Nanobody design against an LprI family lysozyme inhibitor

The target is a lysozyme inhibitor LprI family protein from Pleomorphomonadaceae.

Target sequence, possibly a single domain of the protein: MTVCRRVVFSVLALTMATLSPAAGRAADPSFDCDRPKGEIETLICGDDELAALDVELAKAFAGALARSAANNVQDLRSSQDDWVKARNACRQADDKRGCAIDAYRKRLGEI

Starting nanobody, numbered sequentially along the chain: QVQLQESGGGLVQPGGSLRLSCAASGTSSFSNVGGWYRQAPGKERELVASILNSGITDYAESVEGRFTISRDNVKNTLYLQMNSLKPEDTAMYYCRDLWDGSWGQGTQVTVSS

In silico complex, binder last:
């Protein structure tokens, strides 16, 4: 009885497949999608393009910190906080997804 | 006060491996973003690897596939595993808390036959 390889796997196979690989969304963003902070983070967590842009921006921001002179890191952190607030204001836009995509692409050009 | 302390440097033959460690204390930490830099004689200091709080990593093209950055948030320690070392990897290696901007003092890595 060591093997129930036949059709009796049905429920386990479905749940096991989703548990292991489904721990992540498509391209997991740089923040915790189990606790998204508001509507725009929720939108990013469910959107492959936005999640990929978020990862790209997180890497770019780390690069900006790395190039920054020691006395500039506080200003760079503050400007990033302001940008996050501006991105999250996309909740008020008619096209929230388009607003967020544009915010990411514009920020990637600035840093 | 020394907030970041590197260790693990030394002399190694080409093709060899070294593991650098950087212990953070006081107000410094690697829980947000940490980085390893290197500076060869006569050259500017360059970023070789970085790691974000999420675990996202990034590498200089010259070390990608050979170096691995990691950290231990319980020990507040940043690591750089360096494999397949080449003479051009010879440099002083520095860790940095990228979030507060503070630097370690450096550890020498010399790759020579």
């Amino acid at each position: 009885m060591t093997v129930c390889r036949r059709v009796v796997f049905s429920v386990l196979a479905l749940t096991m497949a989703t548990l292991s690989p489904a721990a992540g969304r498509a391209a997991d963003p740089s923040f915790d999608c189990d606790r998204p902070k508001g509507e725009i983070e929720t939108l990013i967590c469910g959107d492959d393009e936005l999640a990929a842009l978020d990862v790209e921006l997180a890497k770019a921001f780390a690069g900006a910190l790395a190039r920054s002179a020691a006395n500039n890191v506080q200003d760079l952190r503050s400007s990033q906080d302001d940008w996050v607030k501006a991105r999250n204001a996309c909740r008020q836009a008619d096209d929230k997804r388009g607003c967020a995509i544009d915010a990411y692409r514009k920020r990637l050009g600035e840093i | 006060q020394v907030q970041l302390q590197e260790s693990g440097g030394g002399l190694v033959q080409p093709g060899g491996s070294l593991r650098l460690s950087c212990a953070a204390s006081g107000t410094s930490s690697f829980s947000n973003v940490g980085g390893w830099y290197r500076q060869a004689p006569g050259k500017e200091r360059e970023l070789v690897a970085s790691i974000l709080n999420s675990g996202i990593t990034d590498y200089a093209e010259s070390v990608e596939g050979r170096f691995t950055i990691s950290r231990d948030n319980v020990k507040n320690t940043l690591y750089l595993q360096m494999n397949s070392l080449k003479p051009e990897d010879t440099a002083m290696y520095y860790c940095r808390d990228l979030w507060d901007g503070s630097w370690g003092q450096g550890t020498q890595v010399t790759v020579s036959s």

All structures and binding changes here are a computational model's predictions, not experimental observations.

1. D100Y, in CDR3 of the nanobody, sends computed binding down sharply. The original aspartate only grazes V73 of the target, and with tyrosine the model cannot place the nanobody with confidence, so there are no reliable new contacts to compare. Trading a small acid for a large ring might disturb the loop that presents the binder's L98 and W99, but that is a guess. The starting design remains the parent, meaning the best design so far and the one that receives the next change.

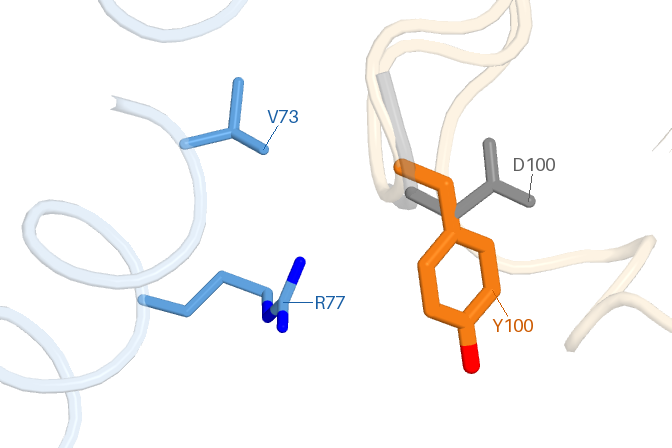
D100Y near target V73 and R77, with the old side chain in gray, the new one in orange and target residues in blue. Throughout, dashed lines are the polar contacts of just the one model drawn; the text goes by what most predictions agree on, which may be fewer bonds.

2. The CDR2 mutant S54Y is predicted to bind better. Serine rests against just one target residue, S30, whereas tyrosine keeps that contact and extends along the same loop to F31 and D32. The likely benefit is coverage: a larger side chain can lie across a stretch of loop, including the nonpolar F31, that serine is too short to reach. S54Y is carried forward.

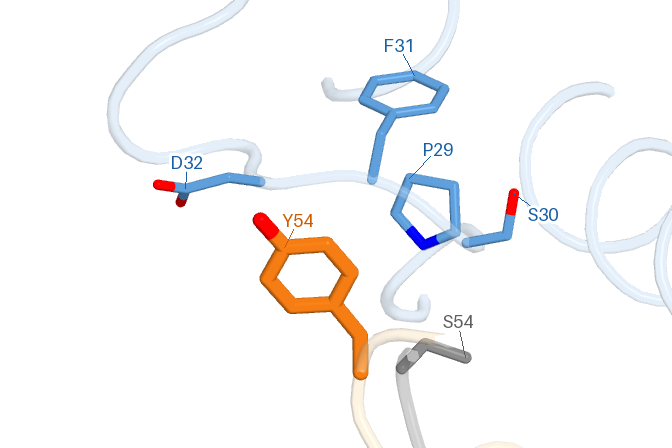
S54Y beside the target loop residues P29, S30, F31 and D32.

3. With S50F, also in CDR2, predicted affinity increases. The serine has no consistent contact with the target, while phenylalanine sits against K59 and A62 on a target helix. Alanine's small methyl group leaves room for a ring, and the hydrocarbon stretch of lysine offers more nonpolar surface, so the phenylalanine probably fills a gap. The binder's L52 gives up a contact with A62, apparently an affordable loss. The parent now contains S50F and S54Y.

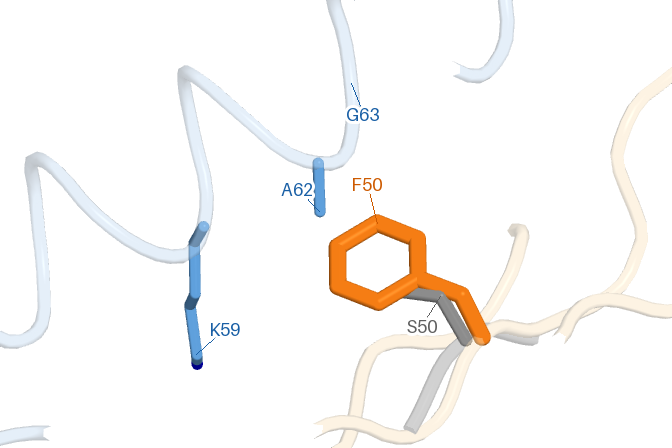
S50F with target K59, A62 and G63.

4. D100Y, this time on the two-change parent, is inferior by the score. Aspartate brushes target A70 and V73, and tyrosine brushes V73 and R77, so the extra bulk finds no firm seat. The binder's L52 regains A62, but W99, next door to the change, loses its packing against target L65. That fits the idea that a large residue at 100 unsettles CDR3 while adding little of its own. The aspartate stays.

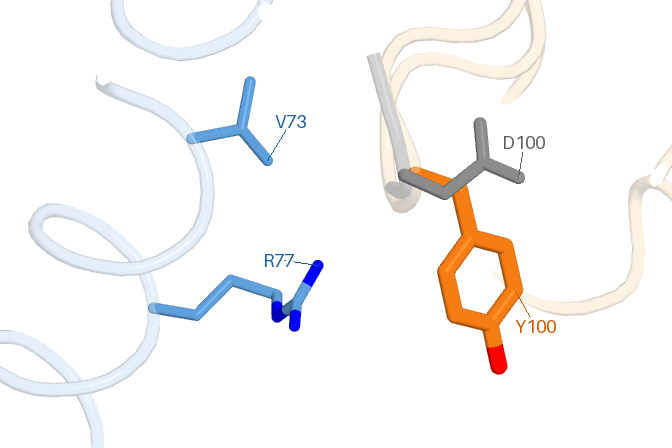
D100Y shown with target V73 and R77.

5. L98I in CDR3 leaves computed binding about level. Both leucine and isoleucine lie against L65 and A66 of the target. They are equal in size and similarly hydrophobic, differing in where the chain branches, and this nonpolar patch seems indifferent to that detail. With nothing gained, the parent keeps L98.

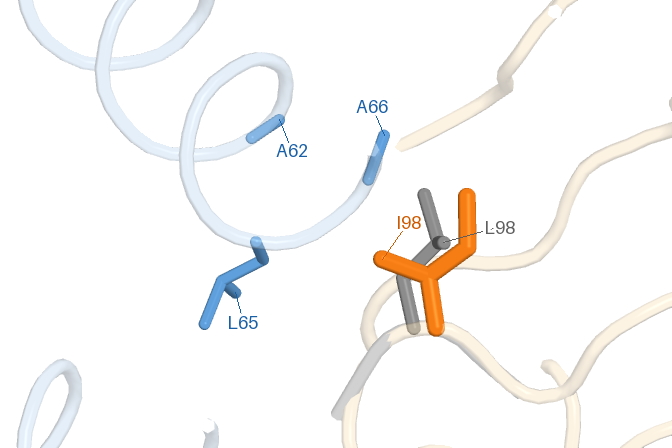
L98I next to target A62, L65 and A66.

6. For S28G in CDR1, predicted affinity is essentially unchanged. Neither serine nor glycine holds a contact with the target, so removing the side chain takes nothing directly from the interface. The binder's L98 does lose its contact with target L65 in this mutant, without an evident cost. The change is not kept.

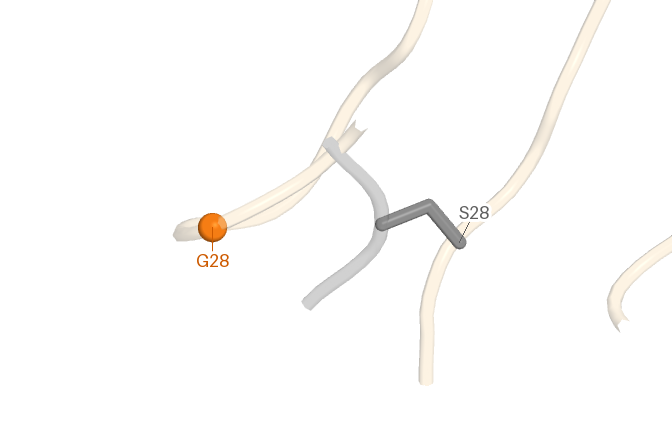
S28G, with the old binder overlaid on the new pose and no target residue near enough to draw.

7. G34V, in CDR1, is less likely to bind, by the model. Position 34 has no lasting target contact as either residue, so any effect is presumably indirect. The neighboring binder residue V33 picks up target A62, while Y54 comes away from target S30. Valine needs more room than glycine and permits fewer backbone angles, so it may shift the surrounding loops. G34 is retained.

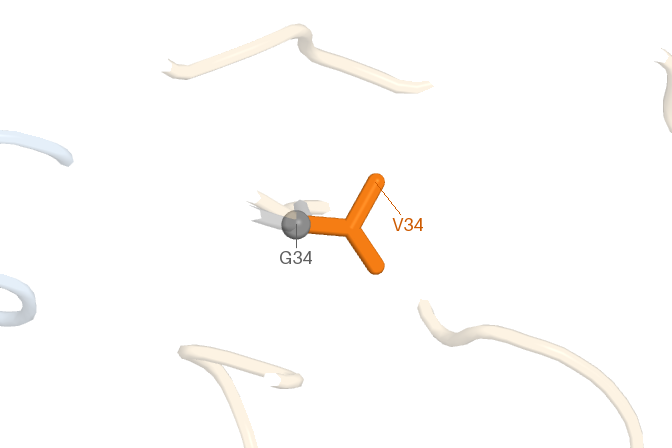
G34V, with no target residue close enough to be shown.

8. Computed binding goes down with F30L, a change in the nanobody's CDR1. Neither side chain engages the target steadily, and the contacts do not explain the result. The phenylalanine might help support its own loop in a way that the smaller leucine cannot. The parent keeps F30.

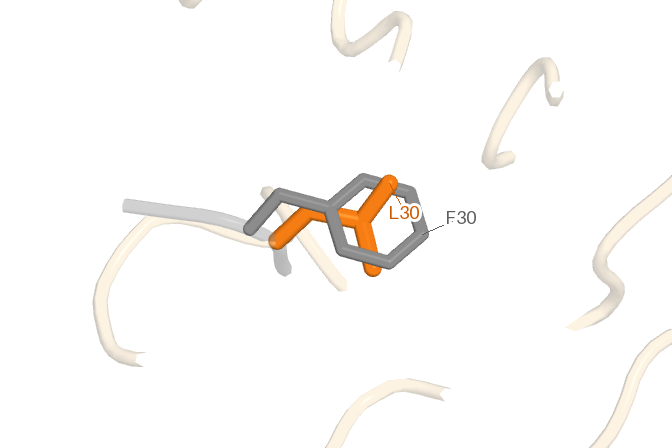
F30L in the binder, with no target residue within drawing range.

9. N53R in CDR2 is superior by the score. Asparagine makes only a glancing contact with target S30, and arginine makes no persistent contact at all, so the contacts give no reason for the gain. A longer-range attraction between the new positive charge and acidic target residues such as D32 is conceivable, but no salt bridge appears. N53R joins S50F and S54Y in the parent.

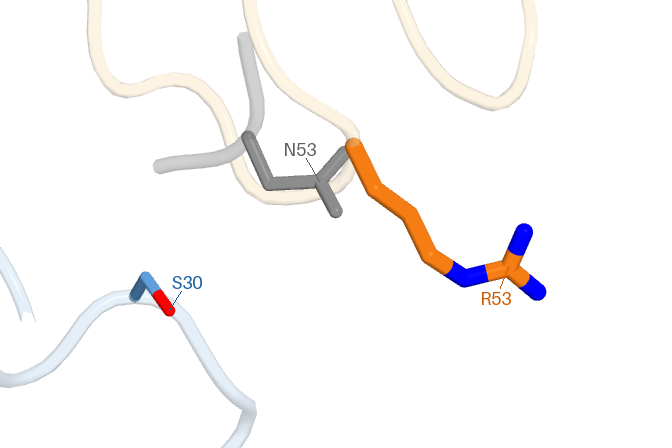
N53R in the vicinity of target S30.

10. The CDR3 mutant G101A is predicted to bind worse. Glycine just skims target A70 and V73, and alanine's methyl group packs against both. Closer contact between nonpolar groups would normally look attractive, which makes this a useful reminder that contact alone does not settle the outcome. The loop may need glycine's backbone freedom, or the methyl may crowd the approach to the target. G101 stays.

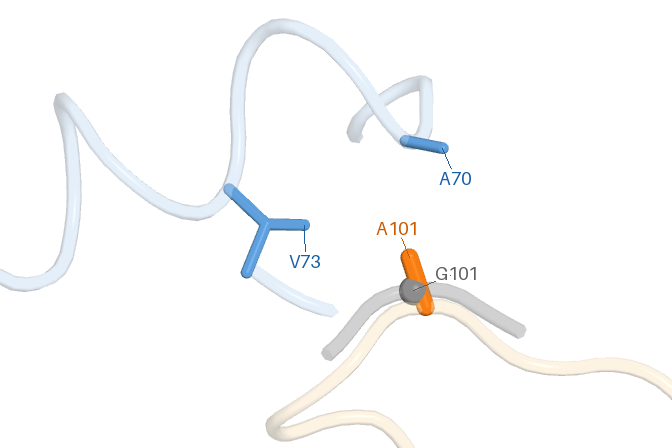
G101A facing target A70 and V73.

11. F50S, which restores the original serine in CDR2, brings a large decrease in predicted affinity. The ring's contacts with target K59 and A62 disappear, and serine puts nothing in their place. Together with mutant 3, this tests the position in both directions and on different parents. It is good evidence that filling the space against this helix matters to the model, even with R53 and Y54 present. F50 is kept.

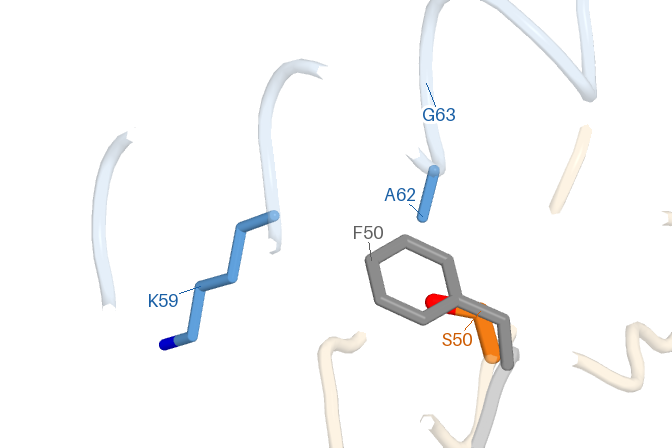
F50S alongside target K59, A62 and G63.

12. When G34V is made on the parent that includes N53R, computed binding goes down. As before, neither residue at 34 has a stable contact with the target, and the binder's Y54 loses target S30. The contact gained elsewhere is different, this time between binder W99 and target F61. Two similar outcomes suggest that valine fits poorly within the nanobody here, though they do not prove that the lost S30 contact is the cause. The parent is unchanged.

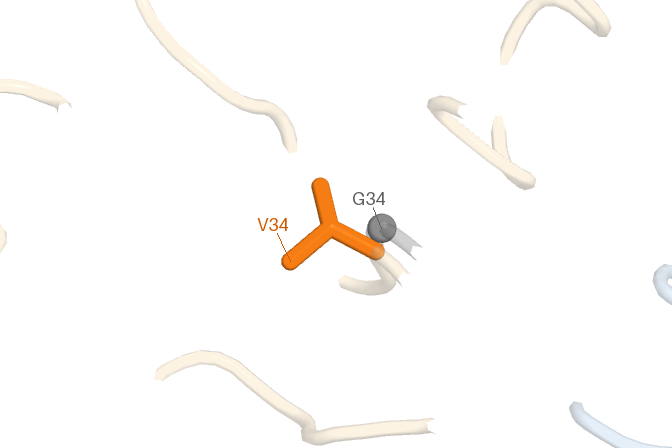
G34V, with no target residue lying near enough to appear.

13. D58N, at the end of CDR2, is about as likely to bind as the parent, by the model. Aspartate lies against target K59, while the similarly sized but neutral asparagine touches it only lightly. One might expect an acid beside a lysine to be important, yet removing the charge makes little difference. This pairing probably contributes little, and D58 stays in the absence of an improvement.

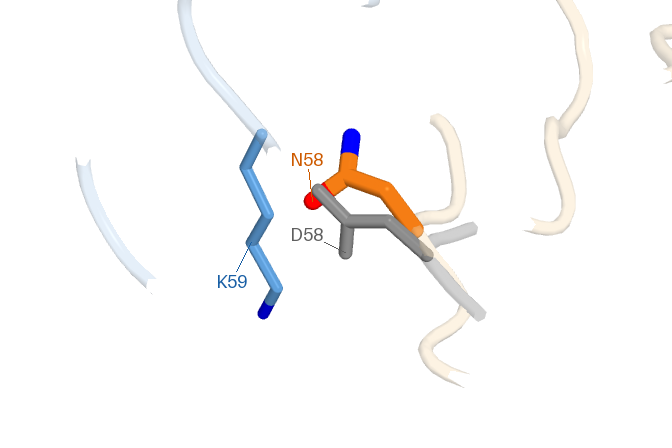
D58N next to target K59.

14. L52P in CDR2 is predicted to bind far worse. Leucine packs against target A58, whereas proline manages only a faint touch on A62. The effects spread through the loop: binder Y54 loses target D32, and I56 loses both S30 and V55, although F50 gains G63. Proline restricts the backbone and has no amide hydrogen to donate, so it likely reshapes CDR2 and displaces several contacting side chains at once. L52 is retained.

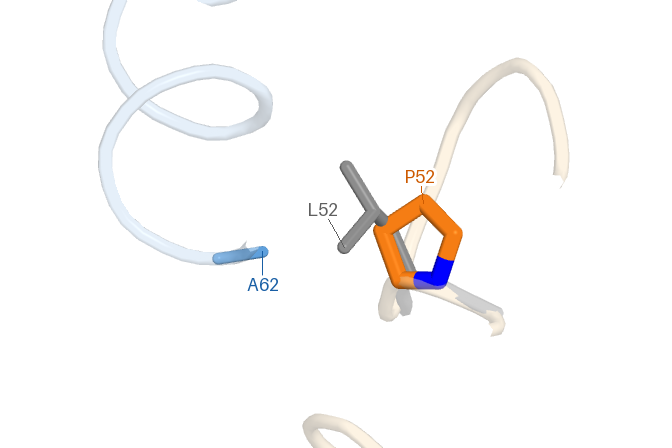
L52P near target A62, with the old binder overlaid on the new pose.

15. Computed binding drops steeply for I56F, another CDR2 change. Isoleucine spans two parts of the target, touching S30 in the loop and V55 and K59 on the helix. Phenylalanine keeps S30 and V55 and reaches P29, but lets go of K59, and the binder's D58 loses K59 too. The site seems to suit a compact, branched side chain, with the longer, flat ring perhaps pushing this part of CDR2 off the helix. The parent keeps I56.

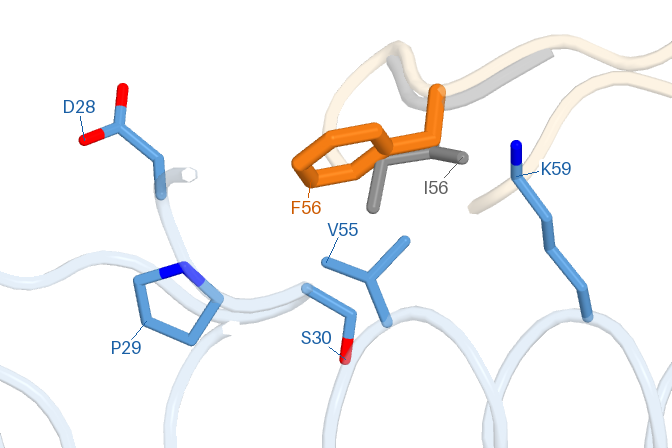
I56F among target D28, P29, S30, V55 and K59.

16. Predicted affinity decreases with F50Y in CDR2. Phenylalanine packs against target K59 and A62. Tyrosine keeps A62 but exchanges the K59 packing for a hydrogen bond to that residue's backbone. A hydroxyl must shed water to enter an interface, and it may also pull the ring out of its best position, so the new bond apparently fails to repay its cost. F50 stays.

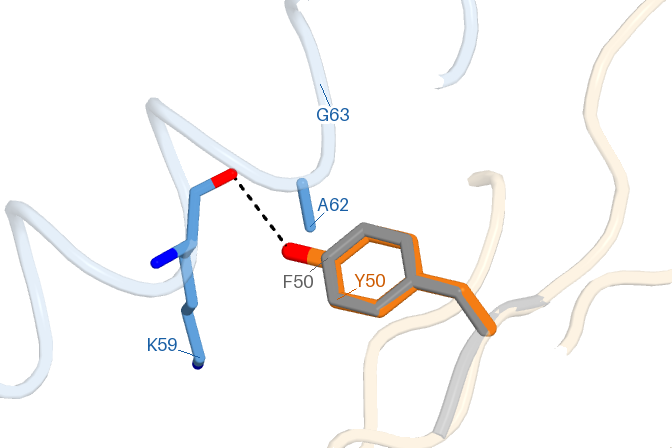
F50Y against target K59, A62 and G63.

17. Y54L in CDR2 is roughly tied with the parent by the score. Tyrosine covers target S30, F31 and D32, while leucine covers only F31 and D32. Set beside mutant 2, this suggests that reaching those two residues is what counts, with no need for an aromatic ring or a hydroxyl. It also makes the lost S30 contact a weak explanation for the G34V results. The parent keeps Y54.

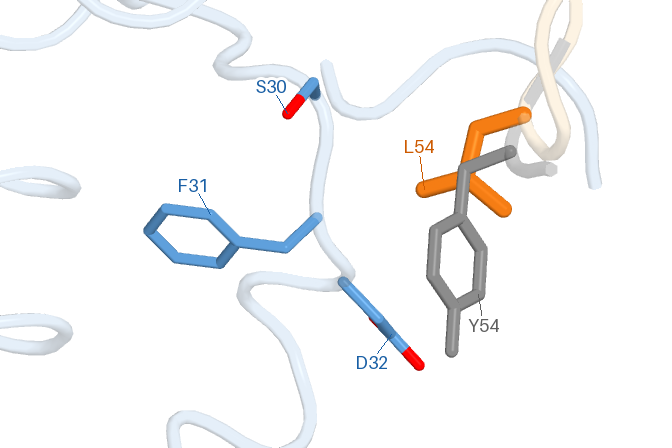
Y54L beside target S30, F31 and D32.

The best design overall is mutant 9, carrying S50F, N53R and S54Y, all in CDR2. It is predicted to bind far better than the starting nanobody, and the model is confident in its interface.

Final sequence: QVQLQESGGGLVQPGGSLRLSCAASGTSSFSNVGGWYRQAPGKERELVAFILRYGITDYAESVEGRFTISRDNVKNTLYLQMNSLKPEDTAMYYCRDLWDGSWGQGTQVTVSS

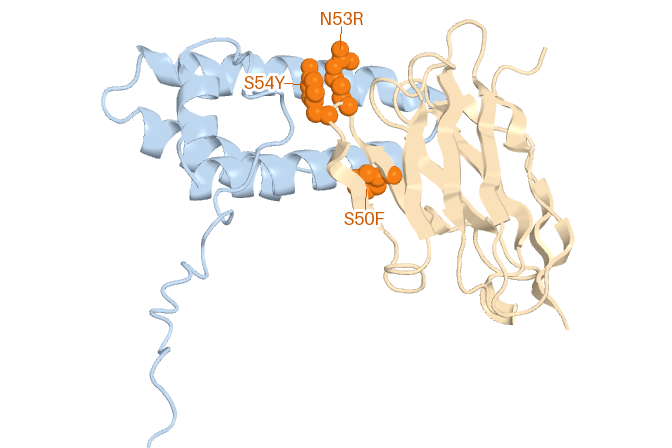
The whole final complex, with the target in pale blue, the binder in pale orange and the side chains that differ from the start as orange spheres.

So what does this target want from a binder? The predictions favor well-fitted, mostly nonpolar packing along the target helix from V55 to A66 and on the S30 to D32 loop. Binder position 50 does best with phenylalanine against K59 and A62, ahead of both serine and tyrosine. Position 54 needs enough bulk to reach F31 and D32, which tyrosine and leucine both supply. Leucine at 52 covers A58, and isoleucine at 56 links the target's loop and helix. Arginine is favored over asparagine at 53 for reasons that remain unclear, while the charge at 58 looks dispensable.

At the other end of the site, leucine or isoleucine at binder position 98 suits target L65 and A66. Binder W99 packs on L65 and R77 and hydrogen bonds to R77 through its own backbone, and R96 hydrogen bonds to the backbone of L65, A66 and S68. The framework residues Y37 and L47 both rest on A66, with Y37 also bonding to its backbone. R96, W99, Y37 and L47 were never varied, so their importance is inferred from contacts alone.

The predictions argue most strongly against serine at binder position 50, proline at 52, phenylalanine at 56 and tyrosine at 100. They also favor leaving the binder's F30, G34 and G101 as they are, probably because residues with little or no target contact can still shape the loops that form the interface.